# Fitting a minibinder to a DUF3168 protein

A surface that mixes arginine and lysine with hydrophobic side chains and exposed backbone poses a chemical problem: a binder must cover the greasy patches without stripping water from polar groups and leaving them unpaired. The strands and loops of this site, on a DUF3168 domain-containing protein from Methylocystaceae, form such a surface.

Target sequence: MAHPTVISAVTSRLETYWGERSAVFAPNVEGDAPEDGSPYVKLQFPASDQGRPIVNRRLYREEGGFRVVIAVEIGEGLAKASAWAEDIKSLFRDRKFSGVRTFVPGDIYVGDENSDGNYFVTALTVPYAFTFTG

Starting minibinder, 86 residues: DEDYIQLNKDPDYIFKEMEGYYEDPDNPLSFYDPDDPLFRRIVRLTKKLTRGKPVPVSVVAKRIKRRMGKKVSYDYILNVIYALLN

Here is the predicted structure of the unmutated complex.
């Protein structure tokens, strides 16, 4: 599980810069897709590695990745999903915020969740690093 | 047991140096944006509060938290202070 500060920082950044364009669902919180079929994005934090070399006295480095799930209307398909992915990648490519350092996001791929019925679902992964006191 | 900090460098030199090492993951300051106003405020307060003598990190962090209130968490302040100790 990613450090709570990482989850909070990434969520806040996505909501601040993307929240006007679609619903943004909190990471690792169960929630149904919007009832009206509107598109949405969702954050997931599937794994992280902690406890790497102490950078200095009491600092530790967390390294991991988070997933951004992009669910668009089924009829919009890859065209809309790809366009949204590029904007989201730009939001996280080589950024520094709240002590989080994000690197180069990966390209989108079709998610295992494509059994949703009303949505075309893709995802991308953003690698990050974060320093915190032990 | 308790760490102390005395920030001897001018904060403006710190911010300028940070522009020169964008991709050094072994330097914990590389995780911060030198143009971030909250980060800059913490650095300037650390300099002010440790002028003249070393001060326990916990004391500096608590005083900064009191001055900045809900704008920053205590843990974030602590992370910045330890990054300055690098």
């Amino acid at each position: 599980m990613a450090h709570p500060t990482v989850i909070s920082a990434v969520t806040s950044r996505l909501e601040t810069y993307w929240g006007e364009r679609s619903a943004v669902f909190a990471p690792n919180v169960e929630g149904d897709a919007p009832e009206d079929g509107s598109p949405y994005v969702k954050l997931q934090f599937p794994a992280s590695d902690q406890g790497r070399p102490i950078v200095n006295r009491r600092l530790y480095r967390e390294e991991g990745g988070f997933r951004v799930v992009i669910a668009v209307e089924i009829g919009e398909g890859l065209a809309k999903a790809s366009a949204w992915a590029e904007d989201i990648k730009s939001l996280f490519r080589d950024r520094k915020f709240s002590g989080v350092r994000t690197f180069v996001p990966g390209d989108i791929y079709v998610g295992d969740e494509n059994s949703d019925g009303n949505y075309f679902v893709t995802a991308l992964t953003v690698p990050y690093a974060f320093t915190f006191t032990g | 047991d308790e760490d102390y900090i005395q920030l001897n460098k001018d904060p403006d030199y710190i911010f300028k140096e940070m522009e020169g090492y964008y991709e050094d993951p072994d330097n914990p300051l590389s995780f911060y944006d030198p143009d971030d106003p909250l980060f800059r405020r913490i650095v300037r307060l650390t300099k002010k509060l440790t002028r003249g003598k070393p001060v326990p990190v916990s004391v500096v962090a608590k005083r900064i938290k009191r001055r900045m209130g809900k704008k920053v968490s205590y843990d974030y302040i602590l992370n910045v202070i330890y990054a300055l100790l690098n």

All structures here are computer models, and the effects on binding are predicted from them rather than measured. Each variant is made from, and compared with, the working design, meaning the best so far. Residues belong to the binder unless marked as the target's.

## The binding loop and helix 4

Q: E19 in helix 1 has no steady target contact, while loop residue P25 makes a backbone hydrogen bond to target R61. What does E19S/P25E do?

A: Predicted binding is about the same, and neither mutation is kept. E25 retains the bond and adds contact with target F103, without evident benefit.

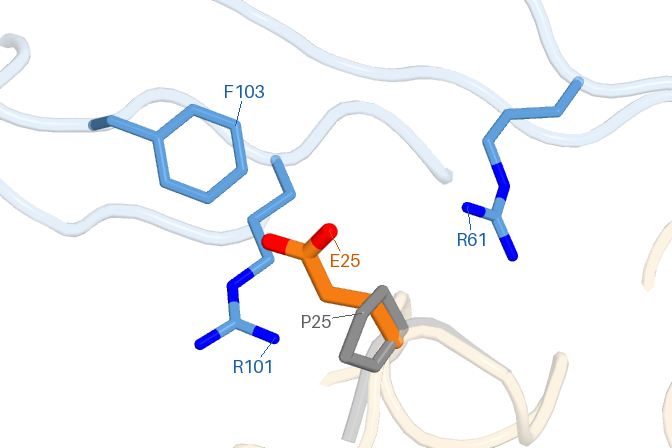
P25E near target R61, R101 and F103, with the old side chain gray, the new one orange and target residues blue. These views use one predicted model apiece and draw its polar contacts as dashes; a bond that most other predictions lack is treated as absent in the text.

Q: Loop residue F31 lies against target R61, R101, A129, F130 and T131, and L85 in helix 4 grazes target N56. How does F31Q/L85W fare?

A: It ranks higher and becomes the working design. Q31 hydrogen-bonds to the backbone of target G99 and T131 and to the latter's side chain, while W85 covers target N56, R57 and R58. Either gain may offset the loss of Y22's backbone bond to target K96 and D26's salt bridge to target R61.

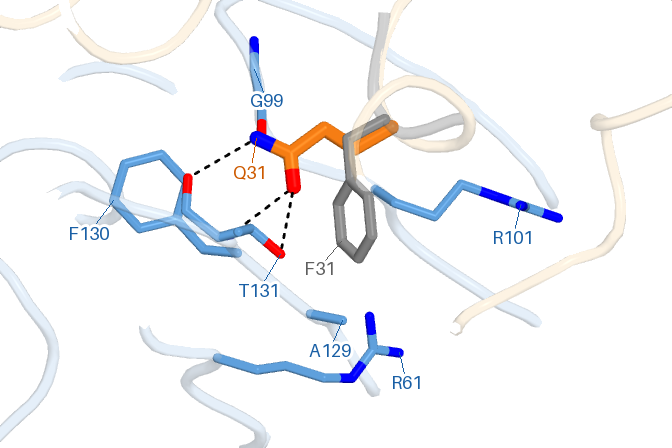
F31Q among target R61, G99, R101 and T131.

Q: Loop residue P28 rests on target L59. N79 in helix 4 touches target F132 and hydrogen-bonds to the backbone and side chain of target T133. What follows from P28W/N79H?

A: Predicted binding is far weaker, with no reliable placement of the binder. Either larger side chain could be responsible.

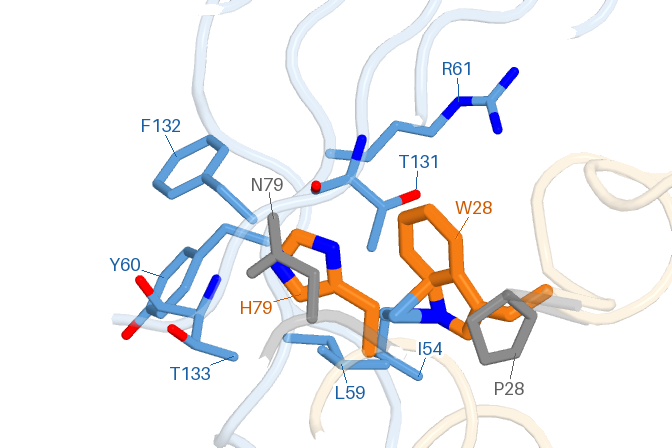
P28W/N79H near target L59, F132 and T133.

Q: What about P28W alone, replacing the proline against target L59?

A: The variant ranks lower. W28 reaches target I54 as well as L59, but Y22 loses contact with target R101, so the bulky ring may shift the loop. The milder setback suggests that N79H contributed to the pair's result.

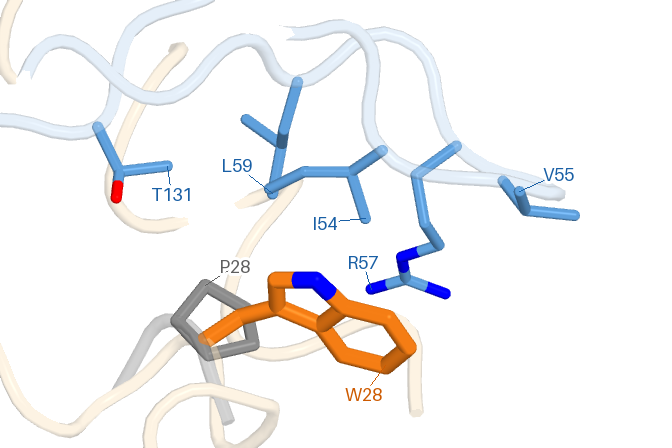
P28W beside target I54 and L59.

Q: In the loop, E23 forms a salt bridge with target R101, and Y32 sits against target G99. How does E23K/Y32M compare?

A: It ranks far lower and has no dependable bound arrangement. Lysine may repel the target arginine, but that effect cannot be separated from losing the tyrosine.

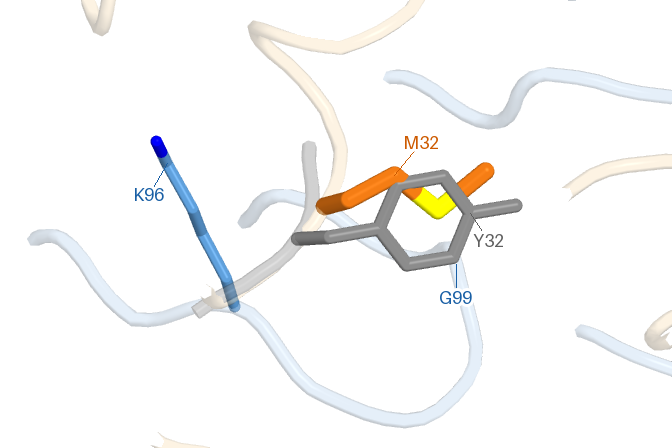
Y32M near target K96 and G99.

Q: Loop residue S30 makes a backbone hydrogen bond to target K96. What does S30D do?

A: It is expected to enhance affinity and is carried forward. D30 keeps the bond and adds salt bridges to target K96 and R101, although Y22 stops touching both. One carboxylate pairing with neighboring positive charges probably explains the gain.

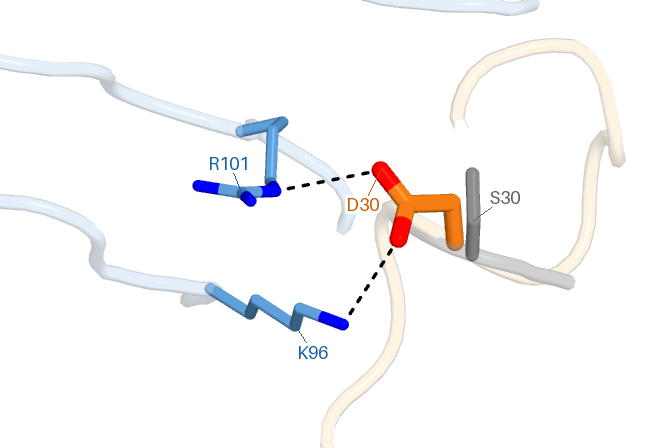
S30D with target K96 and R101.

Q: Y32 lies against target G99. What happens with Y32N alone?

A: The variant is predicted to bind far worse and cannot be placed with confidence. Glycine leaves its backbone accessible to a broad ring, which a small amide may be unable to replace.

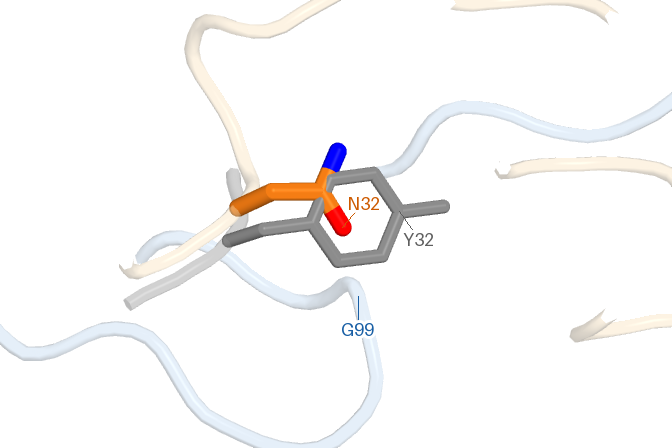
Y32N beside target G99.

## The face of helix 4

Q: L78 only brushes target T133. Does L78N change the ranking?

A: The ranking is essentially unchanged, so leucine stays. N78 makes similarly marginal contact, suggesting that neither side chain contributes much.

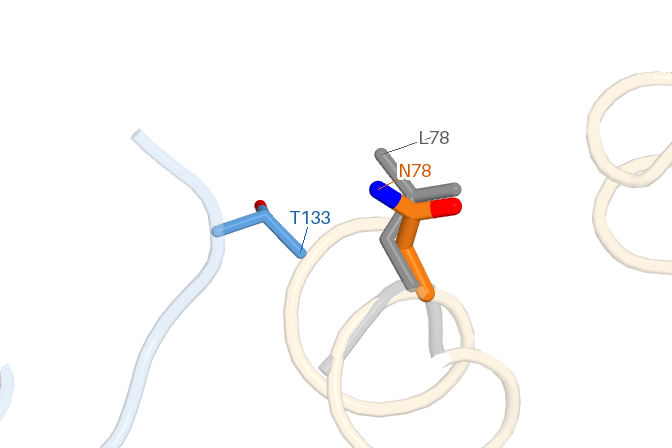
L78N beside target T133.

Q: A83 just reaches target L59. What is the effect of A83M?

A: The modelled interface deteriorates sharply. M83 contacts target L59 and T131, and P25 gains target F103, but P28 loses its packing against target L59, as does Q31 against target G99. The longer side chain probably crowds the loop.

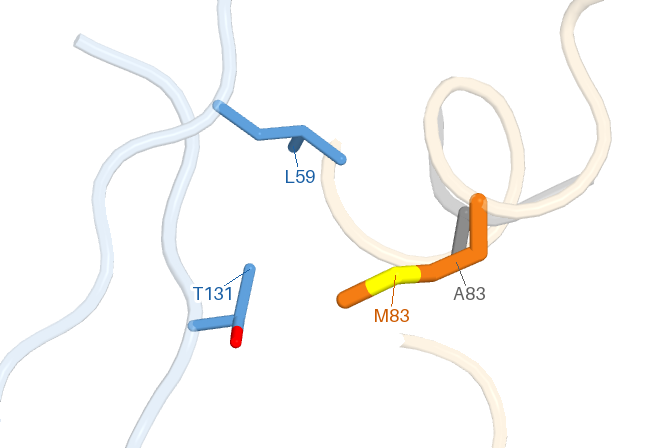
A83M with target L59 and T131.

Q: Y82 nestles against target R58, L59 and T133. How does Y82Q fare?

A: Predicted binding is much weaker. Q82 still touches target L59 and T133, and L78 settles against the latter, but both Q82 and W85 lack contact with target R58. The aromatic ring seems to organize this corner.

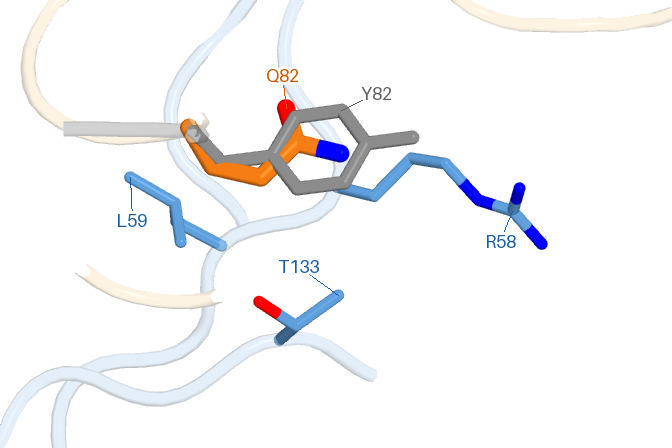
Y82Q among target R58, L59 and T133.

## Around target R61 and T133

Q: Loop residue Q31 hydrogen-bonds to target G99 and T131. What does Q31D do?

A: It is expected to reduce affinity. D31 gains a salt bridge to target R61 and keeps the side-chain bond to target T131, while P28 gains target I54. However, position 31's bonds to the target backbone disappear, as does P25's bond to target R61. Aspartate is shorter and lacks glutamine's hydrogen-bond donor, which probably matters more than the added charge.

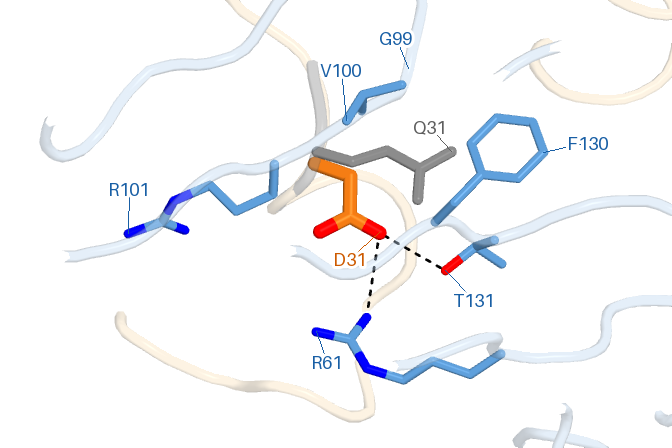
Q31D near target R61, G99 and T131.

Q: Loop residue D26 now only skims target V55, and T46 in helix 2 has no lasting target contact. How does D26Y/T46V compare?

A: The modelled interface improves, and both mutations join the working design. Y26 lies against target R61, P25 gains target F103, and V46 remains off the interface. Aromatic packing against arginine is a plausible cause, though V46 could contribute through the fold.

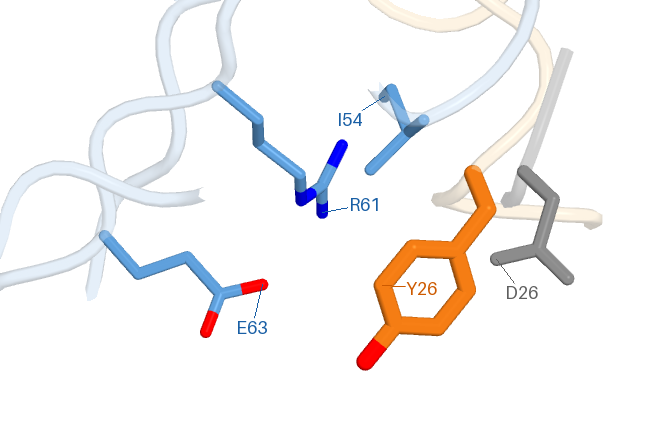
D26Y near target I54, R61 and E63.

Q: Y82 contacts target R58, L59 and T133, with a backbone hydrogen bond to target N56. What follows from Y82K?

A: The variant ranks far lower, and no convincing binding mode emerges. As with glutamine, losing the ring is the likely cause, perhaps compounded by positive charge near target R58.

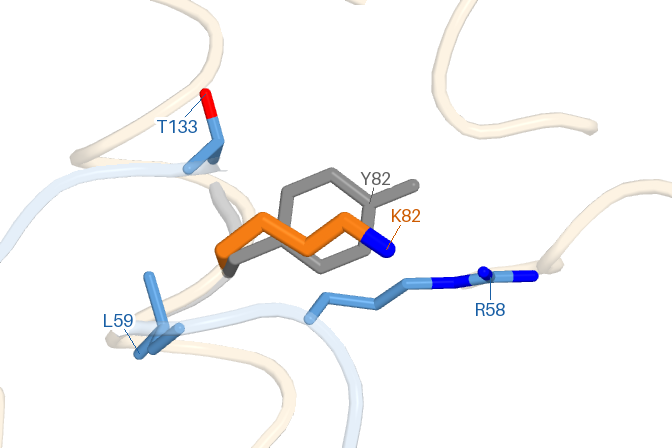
Y82K laid onto the earlier design's pose, with target R58, L59 and T133.

Q: P11 in helix 1 makes no steady contact, while Q31 bonds to target G99 and T131. How does P11V/Q31F fare?

A: It is predicted to bind far worse. F31 touches target R101, A129, F130 and T131, but the hydrogen bonds vanish, P25 loses target F103, and Y26 loses target R61. This fits a preference for glutamine, although P11V may share responsibility.

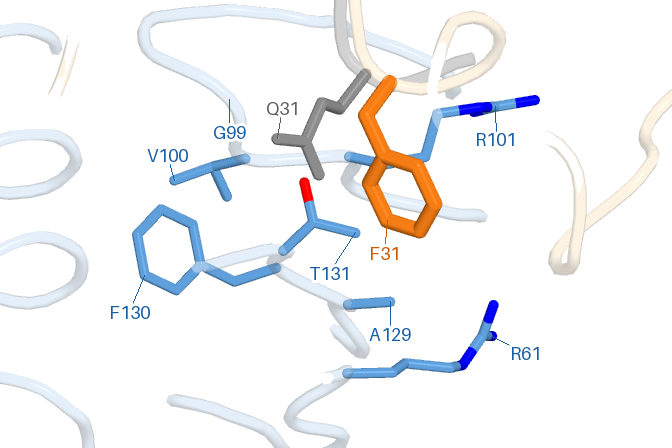
Q31F among target G99, R101, F130 and T131.

Q: P25 bonds through backbone to target R61 and touches target F103, while Y32 covers target G99. What does P25D/Y32G do?

A: Predicted binding weakens greatly, leaving the binder's position uncertain. Given Y32N, removing the tyrosine could suffice, so the effect of P25D is unknown.

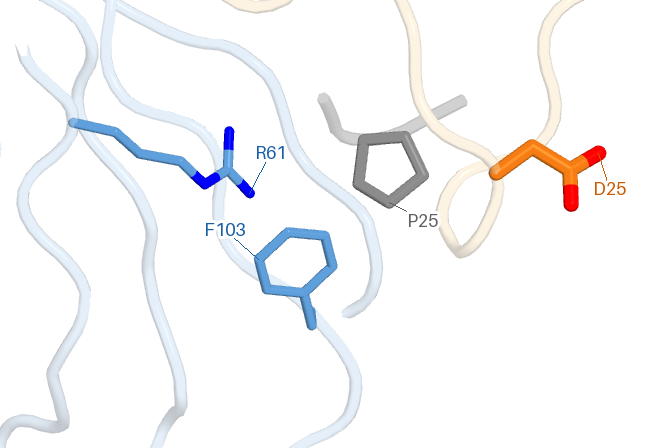
P25D laid onto the earlier design's pose, with target R61 and F103.

Q: D30 pairs with target K96 and R101, and N79 touches target F132 and bonds to target T133. What happens with D30G/N79F?

A: A large drop in affinity is expected. G30 keeps only the backbone bond to target K96, and F79 contacts target H3, F130, F132 and T133 without hydrogen bonds. E23's salt bridge also goes, along with packing by P25 and Y26. Added hydrophobic contact apparently cannot replace the polar pairings, though neither mutation is isolated.

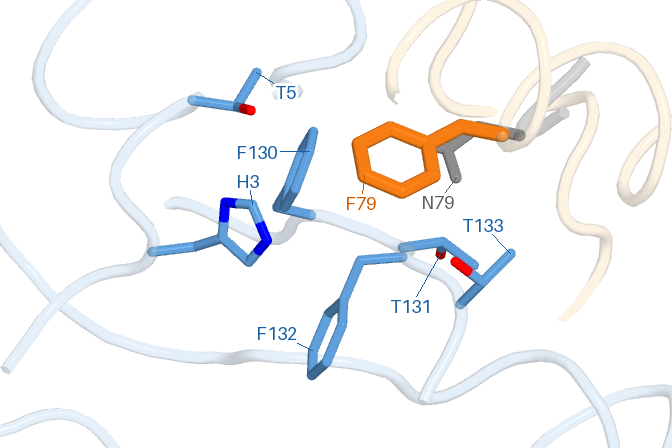
N79F among target H3, F130, F132 and T133.

Q: Y26 rests on target R61, and Y32 on target G99. How does Y26F/Y32K compare?

A: It ranks far lower, with no trustworthy model of the complex. Y26F preserves a ring, so suspicion falls mainly on Y32K, consistent with the other replacements there.

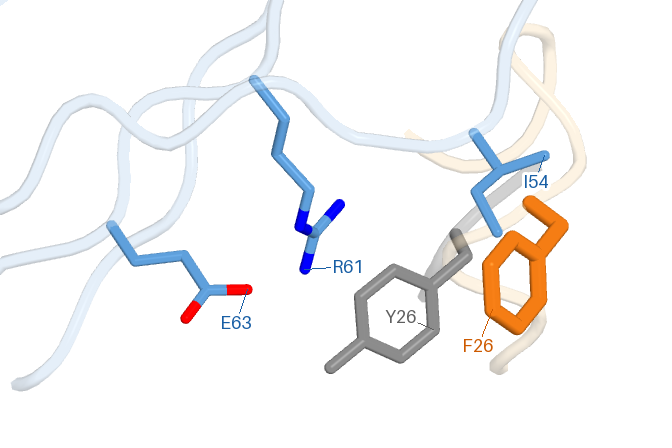
Y26F near target I54, R61 and E63.

Q: D75 in helix 4 has no consistent target contact. What does D75L do?

A: Predicted binding hardly changes, and the working design stands. L75 grazes target H3, T5 and T133. L78 gains packing against target T133 while N79 loses its bond to that side chain, so the effects may cancel.

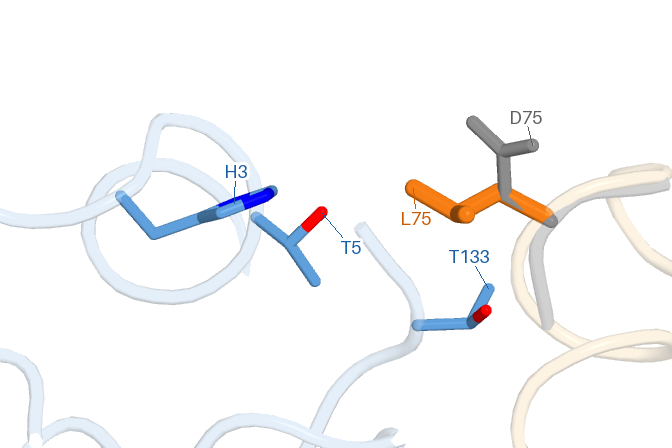
D75L near target H3, T5 and T133.

## The whole interface

The best design overall carries D26Y/S30D/F31Q/T46V/L85W. It ranks far higher than the start, and its interface is modelled with confidence.

Final sequence: DEDYIQLNKDPDYIFKEMEGYYEDPYNPLDQYDPDDPLFRRIVRLVKKLTRGKPVPVSVVAKRIKRRMGKKVSYDYILNVIYALWN

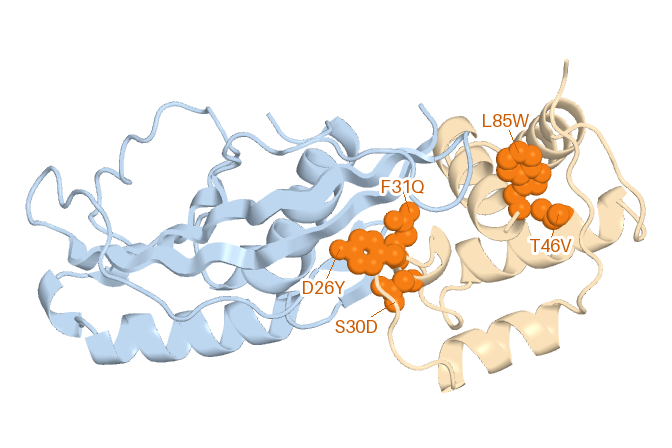
The final complex, with the target pale blue, the binder pale orange and side chains that differ from the start as orange spheres.

In the binder's loop, the predictions favor acidic side chains facing the target's positive charges: D30 pairs with target K96 and R101, and E23 with the latter. They also favor glutamine at 31 for bonding to target backbone, and tyrosine at 32 over target G99.

On helix 4, they favor tyrosine at 82 against target R58, L59 and T133, and probably asparagine at 79 for its hydrogen bonds. Aromatic Y26 and W85 suit target R61 and R58 respectively, although each arrives with a second mutation.

The predictions argue against bulk at 28 or 83, removing the rings at 32 or 82, and trading well-placed hydrogen bonds for extra packing or charge.